# Editing a nanobody against ADP-ribose pyrophosphatase

A tryptophan offering both its broad ring and its strand backbone marks this site on ADP-ribose pyrophosphatase from Cytophagales.

Target sequence: MEKQVEVTVSAIIFNSKHEVLLCQSSKWNNQWVIPGGHVEYSEKLEDALKREVLEETGLNVRDISIASLQESIDSDSFHQPRHMLFIDYFCNTDEVDVQLNDEADRFEWVD

Starting nanobody: DVQLVESGGGLVQPGGSLRLSCAASESLSYVPLSAWYRQGPGEQRELVAVIFPGDLPKYADSVKGRFTISRDNAKNMVYLLMSNLRPEDTAVYYCNRGAFIPWGQGTQVTVSS

Predicted starting complex, target first:
Amino acid sequence: MEKQVEVTVSAIIFNSKHEVLLCQSSKWNNQWVIPGGHVEYSEKLEDALKREVLEETGLNVRDISIASLQESIDSDSFHQPRHMLFIDYFCNTDEVDVQLNDEADRFEWVD
Amino acid sequence: DVQLVESGGGLVQPGGSLRLSCAASESLSYVPLSAWYRQGPGEQRELVAVIFPGDLPKYADSVKGRFTISRDNAKNMVYLLMSNLRPEDTAVYYCNRGAFIPWGQGTQVTVSS
């Protein structure tokens, strides 16, 4: 089995009031997070972002631009070392109706 | 298992300043979002400040202009600089470094009137 570099994307989603979307789940110890997930094989990065945001929030996003690219290599883990890329995006939505899937219980737009 | 350790709390007078620090007991990978929460007596834990990727900070209305969140990815640290403290800022303050990391014990901030 070959080891692989995992790529994740996440979304900093602005509405028309320049508020940012946060999501919260009881299964994450009631912590606030931003939408995101893994990029699938043969999937473009921006398509992965749009898919994850749509699945998790029901929102369509536009004006996608890079906010951060971070690399994490966990060389201290001899059982399951991980090599990860985190690609975080700014994006906008014109929609107001958030429809959470089962990843989160609550959402807030923060100013 | 990773444990979050908050520090820098204490007793201060109104108008005073404190700087809170958030450390992890083990090395952490990058996480996109870090935050500070607080919990006053008999209250629910509430979000106070969050720092997004690209070092974009956001604050609860009650602390805007007085608190500053920052992070140092090289040291794997998150900070909360609190200025012009008020009695209503009295709470236990907790940091958050990722959805799967348990809450730490927090650090008590007490602003005496």

That tryptophan is target W32, met by binder framework residues Y37 and L47. Numbering is sequential along each chain, not an antibody scheme. All structures and outcomes here are computed; no binder has been made or measured. Each candidate edits the reference, the best binder so far, and is compared with it.

## Candidate 1

Q: Binder K58 in CDR2 touches target V110 and D111, and F100 in CDR3 rests on target W28. What does K58R+F100G do?

A: Predicted binding is about the same, so the reference stays. Arginine keeps the V110 contact, while glycine only grazes W28, suggesting the phenyl ring is dispensable.

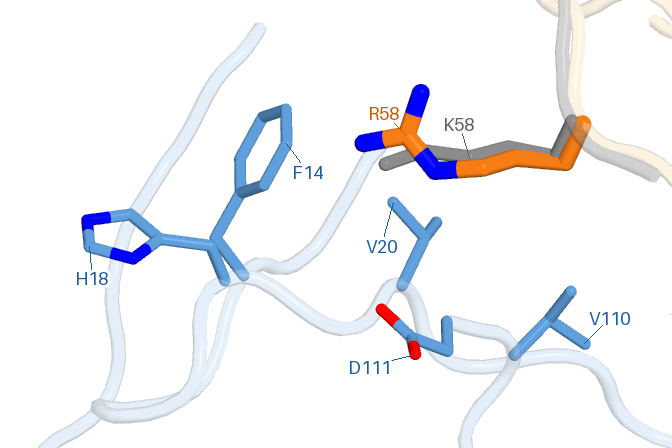
K58R near target V110 and D111, with the old side chain gray, the new orange and target residues blue. Only one of the repeated predictions is pictured each time, with dashes for its possible hydrogen bonds; the description keeps to bonds found in a majority of the models.

## Candidate 2

Q: In CDR1, S29 hydrogen-bonds to target S72, while Y30 bonds to target D88 and lies against Q70 and F86. How does S29F+Y30D fare?

A: Predicted binding weakens. F29 meets target S72 and D74, but D30 retains only target Q70. Replacing a ring with an acid near acidic D88 may be the cost.

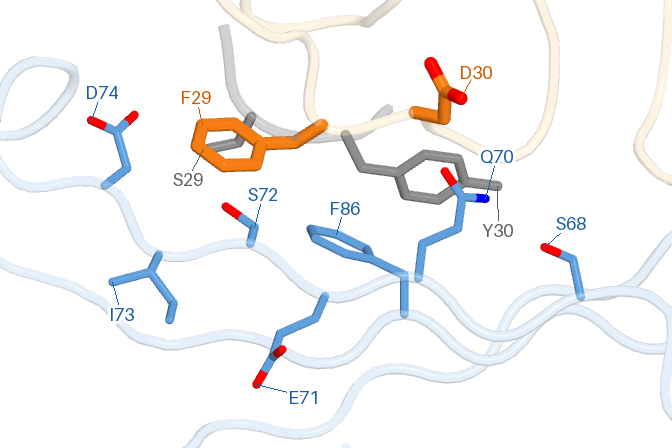
S29F+Y30D with target Q70, S72 and F86.

## Candidate 3

Q: Binder P32 and P53 both touch target I34, and P53 also meets target I12 and D88. What follows from P32F+P53L?

A: Predicted binding is far weaker. No reliable placement emerges, so contacts cannot explain it; these compact prolines may shape their loops.

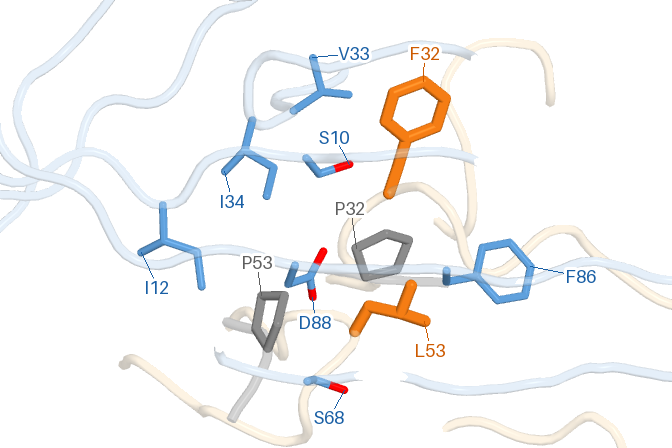
P32F+P53L with target I12, I34 and D88.

## Candidate 4

Q: Binder P32 sits on target I34, while V50 and G98 skim target L22 and Q31, respectively. What about P32Y+V50I+G98F?

A: Much weaker binding is predicted. Y32 keeps target I34, I50 engages target L22, and F98 adds little. Binder Y30 loses its bond to target D88, and P53 leaves target I34, perhaps displaced by the added bulk.

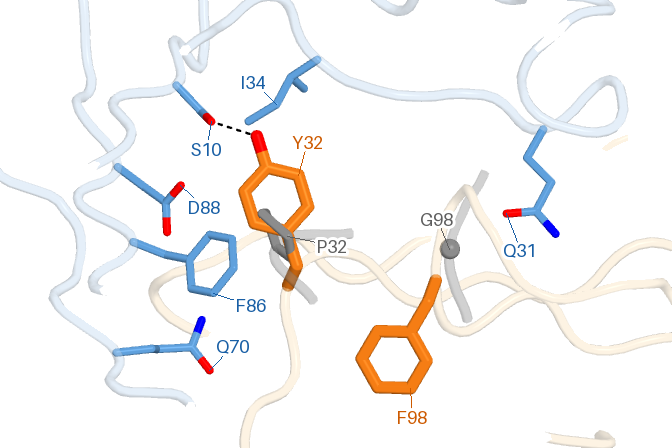
P32Y+G98F with target Q31 and I34.

## Candidate 5

Q: G54 in CDR2 brushes target A67 and S68, and A99 in CDR3 touches target W28. What does G54Q+A99P bring?

A: Predicted binding is stronger, making this the reference. Q54 bonds to the target's A67 backbone and lies against F90; P99 covers target W28 and V33. The added hydrogen bond, a stiffer CDR3 or both could contribute.

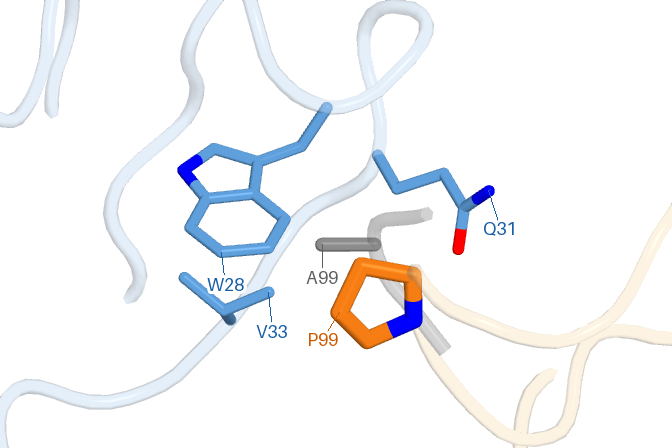
A99P with target W28 and V33.

## Candidate 6

Q: Binder S29, Y59 and G98 lightly contact target Q70, D111 and Q31, respectively. How does S29A+Y59F+G98L compare?

A: It is far weaker in predicted binding. L98 reaches target I34, and the binder shifts, separating P32 from that residue and Y30 from target F86. Leucine may compete for space CDR1 already uses.

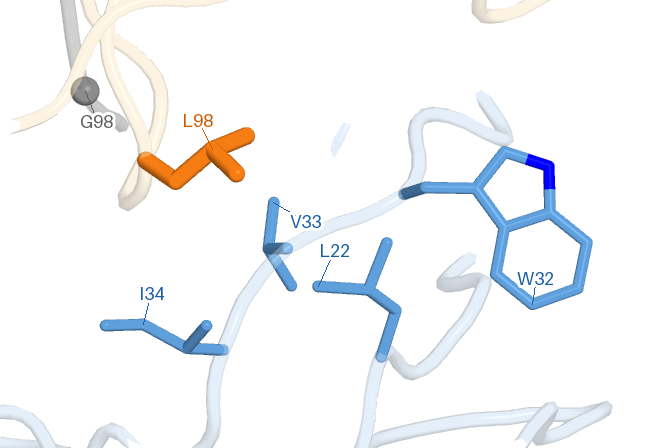
G98L near target I34, with the old binder laid onto the new pose.

## Candidate 7

Q: Binder K58 now bonds to the target's H18 backbone and touches V20, V110 and D111; F100 still meets target W28. What does K58R+F100G do here?

A: Predicted binding hardly moves, and neither edit is kept. R58 adds a bond to the target's V110 backbone, while G100 makes only glancing contacts. Either long, positive side chain seems to suit position 58.

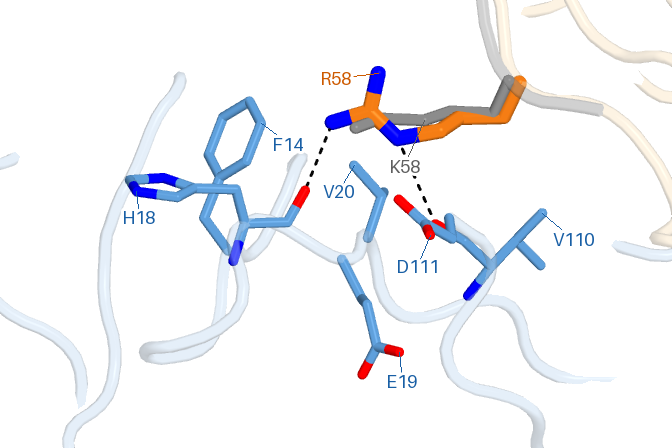
K58R with target H18, V20, V110 and D111.

## Candidate 8

Q: Binder P57 has no lasting contact, G98 skims target Q31, and F100 leans on target W28. What comes of P57T+G98S+F100G?

A: Stronger predicted binding carries all three forward. S98 bonds to the target's W32 backbone, and G100's backbone bonds to target Q31, which loses its bond to binder N96. T57 stays unengaged. The new CDR3 bonds plausibly help, though no edit is isolated.

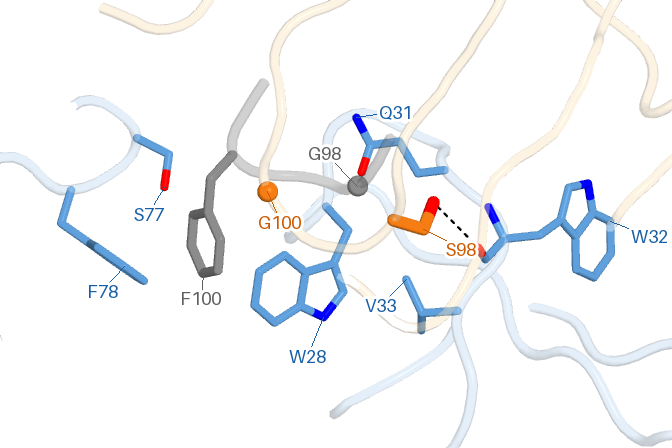
G98S+F100G with target W28, Q31 and W32.

## Candidate 9

Q: In CDR2, P53 meets target I12, A67, S68 and D88; L56 meets target F14; and K58 meets target H18, V20, V110 and D111. What about P53Y+L56D+K58M?

A: Predicted binding becomes much weaker, with no dependable pose to inspect. Crowding at 53, a charge beside target F14 and loss of lysine beside acidic D111 are all possible causes.

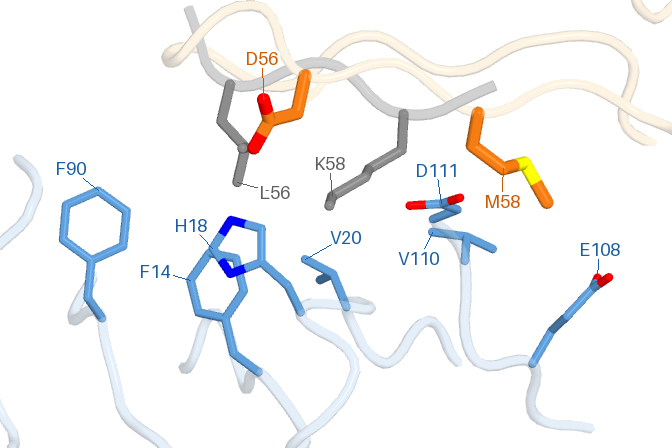
L56D+K58M with target F14, V20 and D111.

## Candidate 10

Q: Binder Y30 now touches target S72, S75, F78 and F86 and bonds to S75 and S77. I101's backbone bonds to target Q31. Does Y30F+I101S matter?

A: Predicted binding is essentially level, and the reference stands. F30 keeps target S72 and F86, and S101 keeps the backbone bond. The ring at 30 may matter more than its hydroxyl.

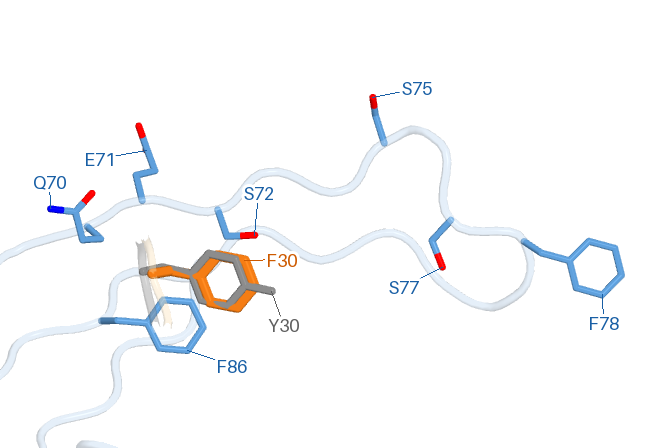
Y30F with target S72, S75 and F86.

## Candidate 11

Q: In CDR1, E26 bonds to target S75 and the D76 backbone, and L33 touches target I34. G100's backbone bonds to target Q31. How does E26I+L33M+G100P fare?

A: The prediction is weaker binding. I26 disengages, M33 moves to target L22 and W32, and P100 meets target W28, Q31 and V33. Proline lacks a backbone NH, which may explain the lost bond at 100; binder Y30 also leaves target F86.

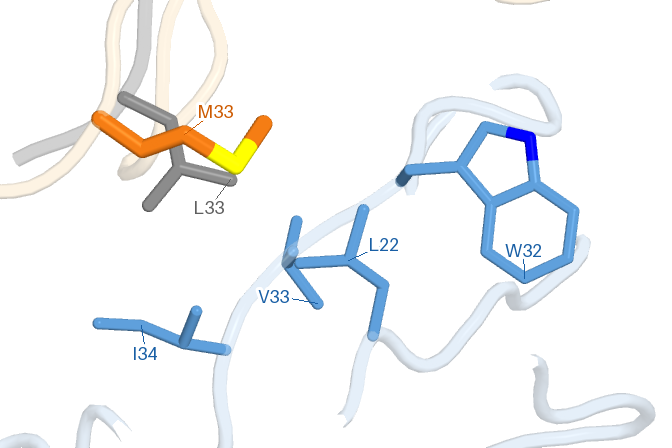
L33M with target L22, W32 and I34.

## Candidate 12

Q: Binder L56 touches target F14, S98 bonds to the target's W32 backbone, and P99 rests on target W28. What does L56W+S98Y+P99I do?

A: Binding is predicted to be far weaker. W56 moves to target F90, Y98 covers target L22, W32 and V33, and I99 disengages. The pose shifts, costing binder Y37 its bond and L47 its packing at W32. Larger rings probably disrupt the fit.

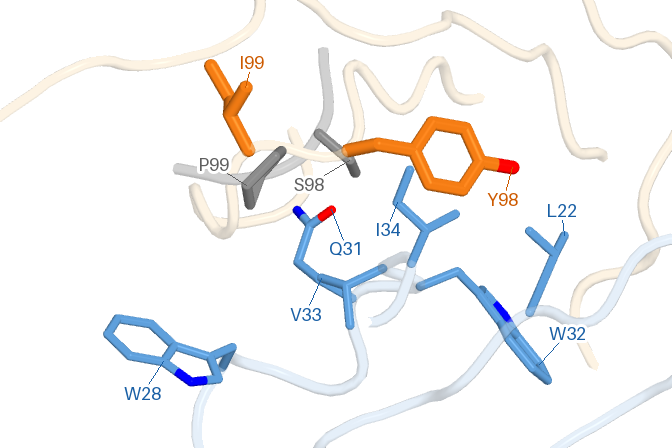
S98Y+P99I with target L22, W28 and W32.

## Candidate 13

Q: With binder P99 against target W28 and I101's backbone bonded to target Q31, what follows from P99L+I101F?

A: Predicted binding is similar, leaving the reference in place. L99 only brushes W28, while F101 touches target S77 and adds a backbone bond to target N29. Gains and losses may cancel.

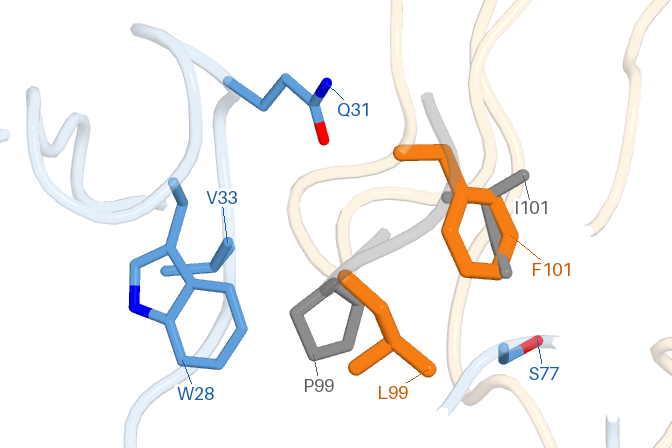
P99L+I101F with target W28, Q31 and S77.

## Candidate 14

Q: Binder E26 bonds to target S75 and the D76 backbone, close to D76's negative charge. N96 in CDR3 touches target Q31. What about E26P+N96Q?

A: Predicted binding strengthens, and this becomes the reference. P26 makes no lasting contact, Q96 adds a bond to the target's W32 backbone, and Y30 regains target Q70 and D88. Relief of charge repulsion or glutamine's longer reach could be responsible.

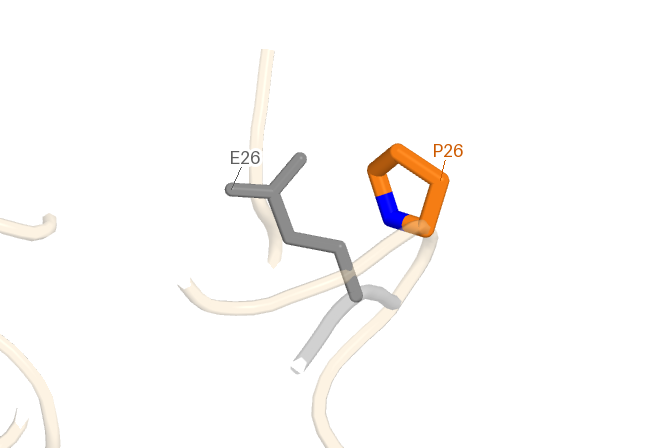
E26P, with the old binder laid onto the new pose and no target residue close enough to draw.

## Candidate 15

Q: Binder S98 now grazes target Q31, P99 meets target W28, and I101's backbone bonds to target Q31. How does S98D+P99R+I101F compare?

A: Weaker binding is predicted. D98 still grazes Q31, R99 touches target W28 and V33, and F101 adds a backbone bond to target N29. These contacts do not explain the decline.

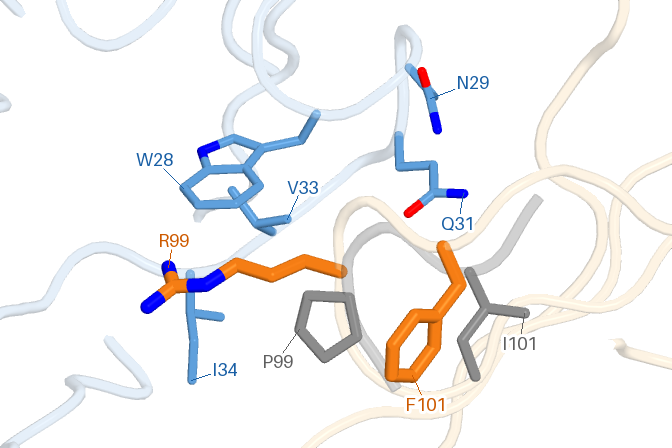
P99R+I101F with target W28, N29 and V33.

## Candidate 16

Q: Binder L33 skims target L22, W32, V33 and I34, while G100's backbone bonds to target N29 and Q31. What does L33I+G100T bring?

A: Predicted binding weakens sharply. I33 settles on target I34, but T100 loses both bonds, and Y30 leaves target F86 and D88. Branching close to the backbone may distort either loop.

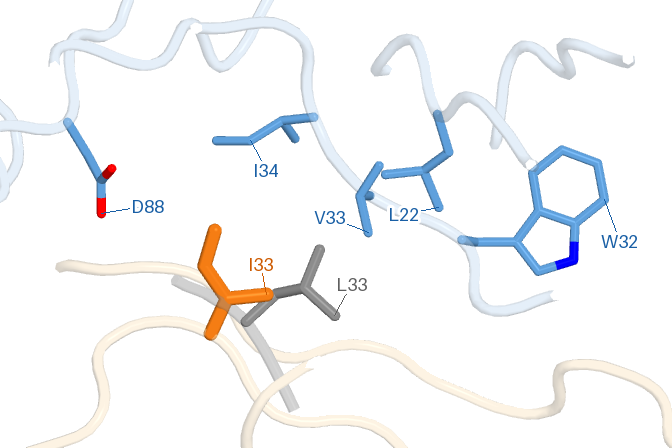
L33I with target I34 and D88.

## Candidate 17

Q: Binder V31's backbone bonds to target Q70, and P53 nestles against target I12, A67 and S68. What comes of V31I+P53L?

A: Predicted binding is much weaker. Those contacts persist, and L53 adds target D88, so they offer no explanation. Every candidate replacing P53 fares badly, suggesting its shape matters, although it never changes alone.

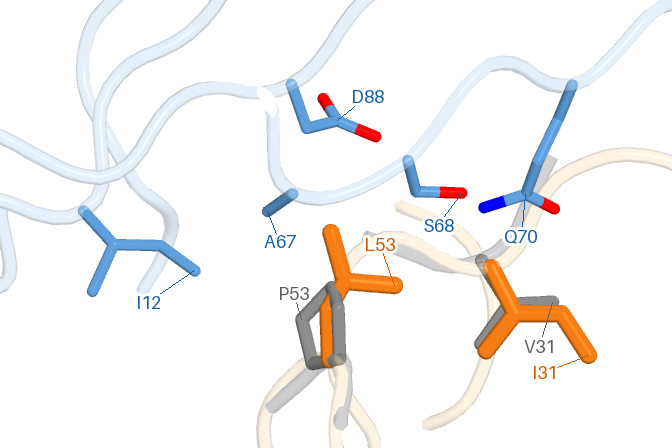
V31I+P53L with target I12, A67, Q70 and D88.

## What this target wants

Candidate 14 is the overall best, carrying E26P+G54Q+P57T+N96Q+G98S+A99P+F100G. Its interface is confidently modelled, and its predicted binding is far stronger than the starting design's.

Final sequence: DVQLVESGGGLVQPGGSLRLSCAASPSLSYVPLSAWYRQGPGEQRELVAVIFPQDLTKYADSVKGRFTISRDNAKNMVYLLMSNLRPEDTAVYYCQRSPGIPWGQGTQVTVSS

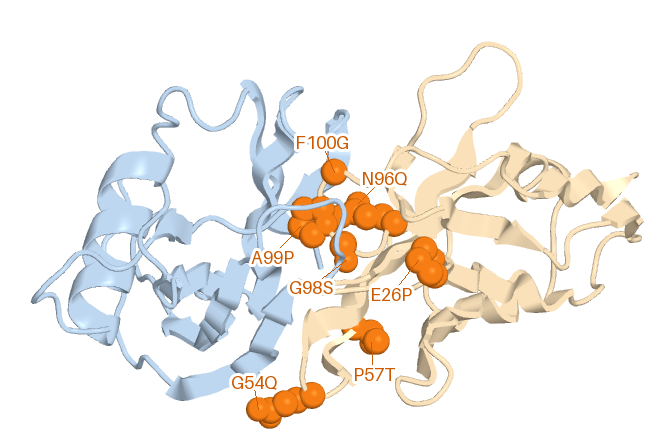
The final complex, with the target pale blue, the binder pale orange and side chains differing from the start as orange spheres.

The predictions favor nonpolar coverage of the target's strands: an aromatic ring at binder 30 against target F86, Y37 and L47 against target W32, F52 against target I12, V20 and L22, and L56 against target F14. Compact prolines suit binder positions 32, 53 and 99.

Around this core, they favor glutamines at 54 and 96 that reach the target's backbone, positive side chains at 58 and 64 near target D111, and a CDR3 backbone free to bond with target N29 and Q31, as with glycine at 100.

Because the edits come in groups, the cautions are tentative: the predictions disfavor bulk at binder 98, acids at 30, 56 or 98, proline or threonine at 100, replacing P32 or P53, and new contacts that displace the existing core.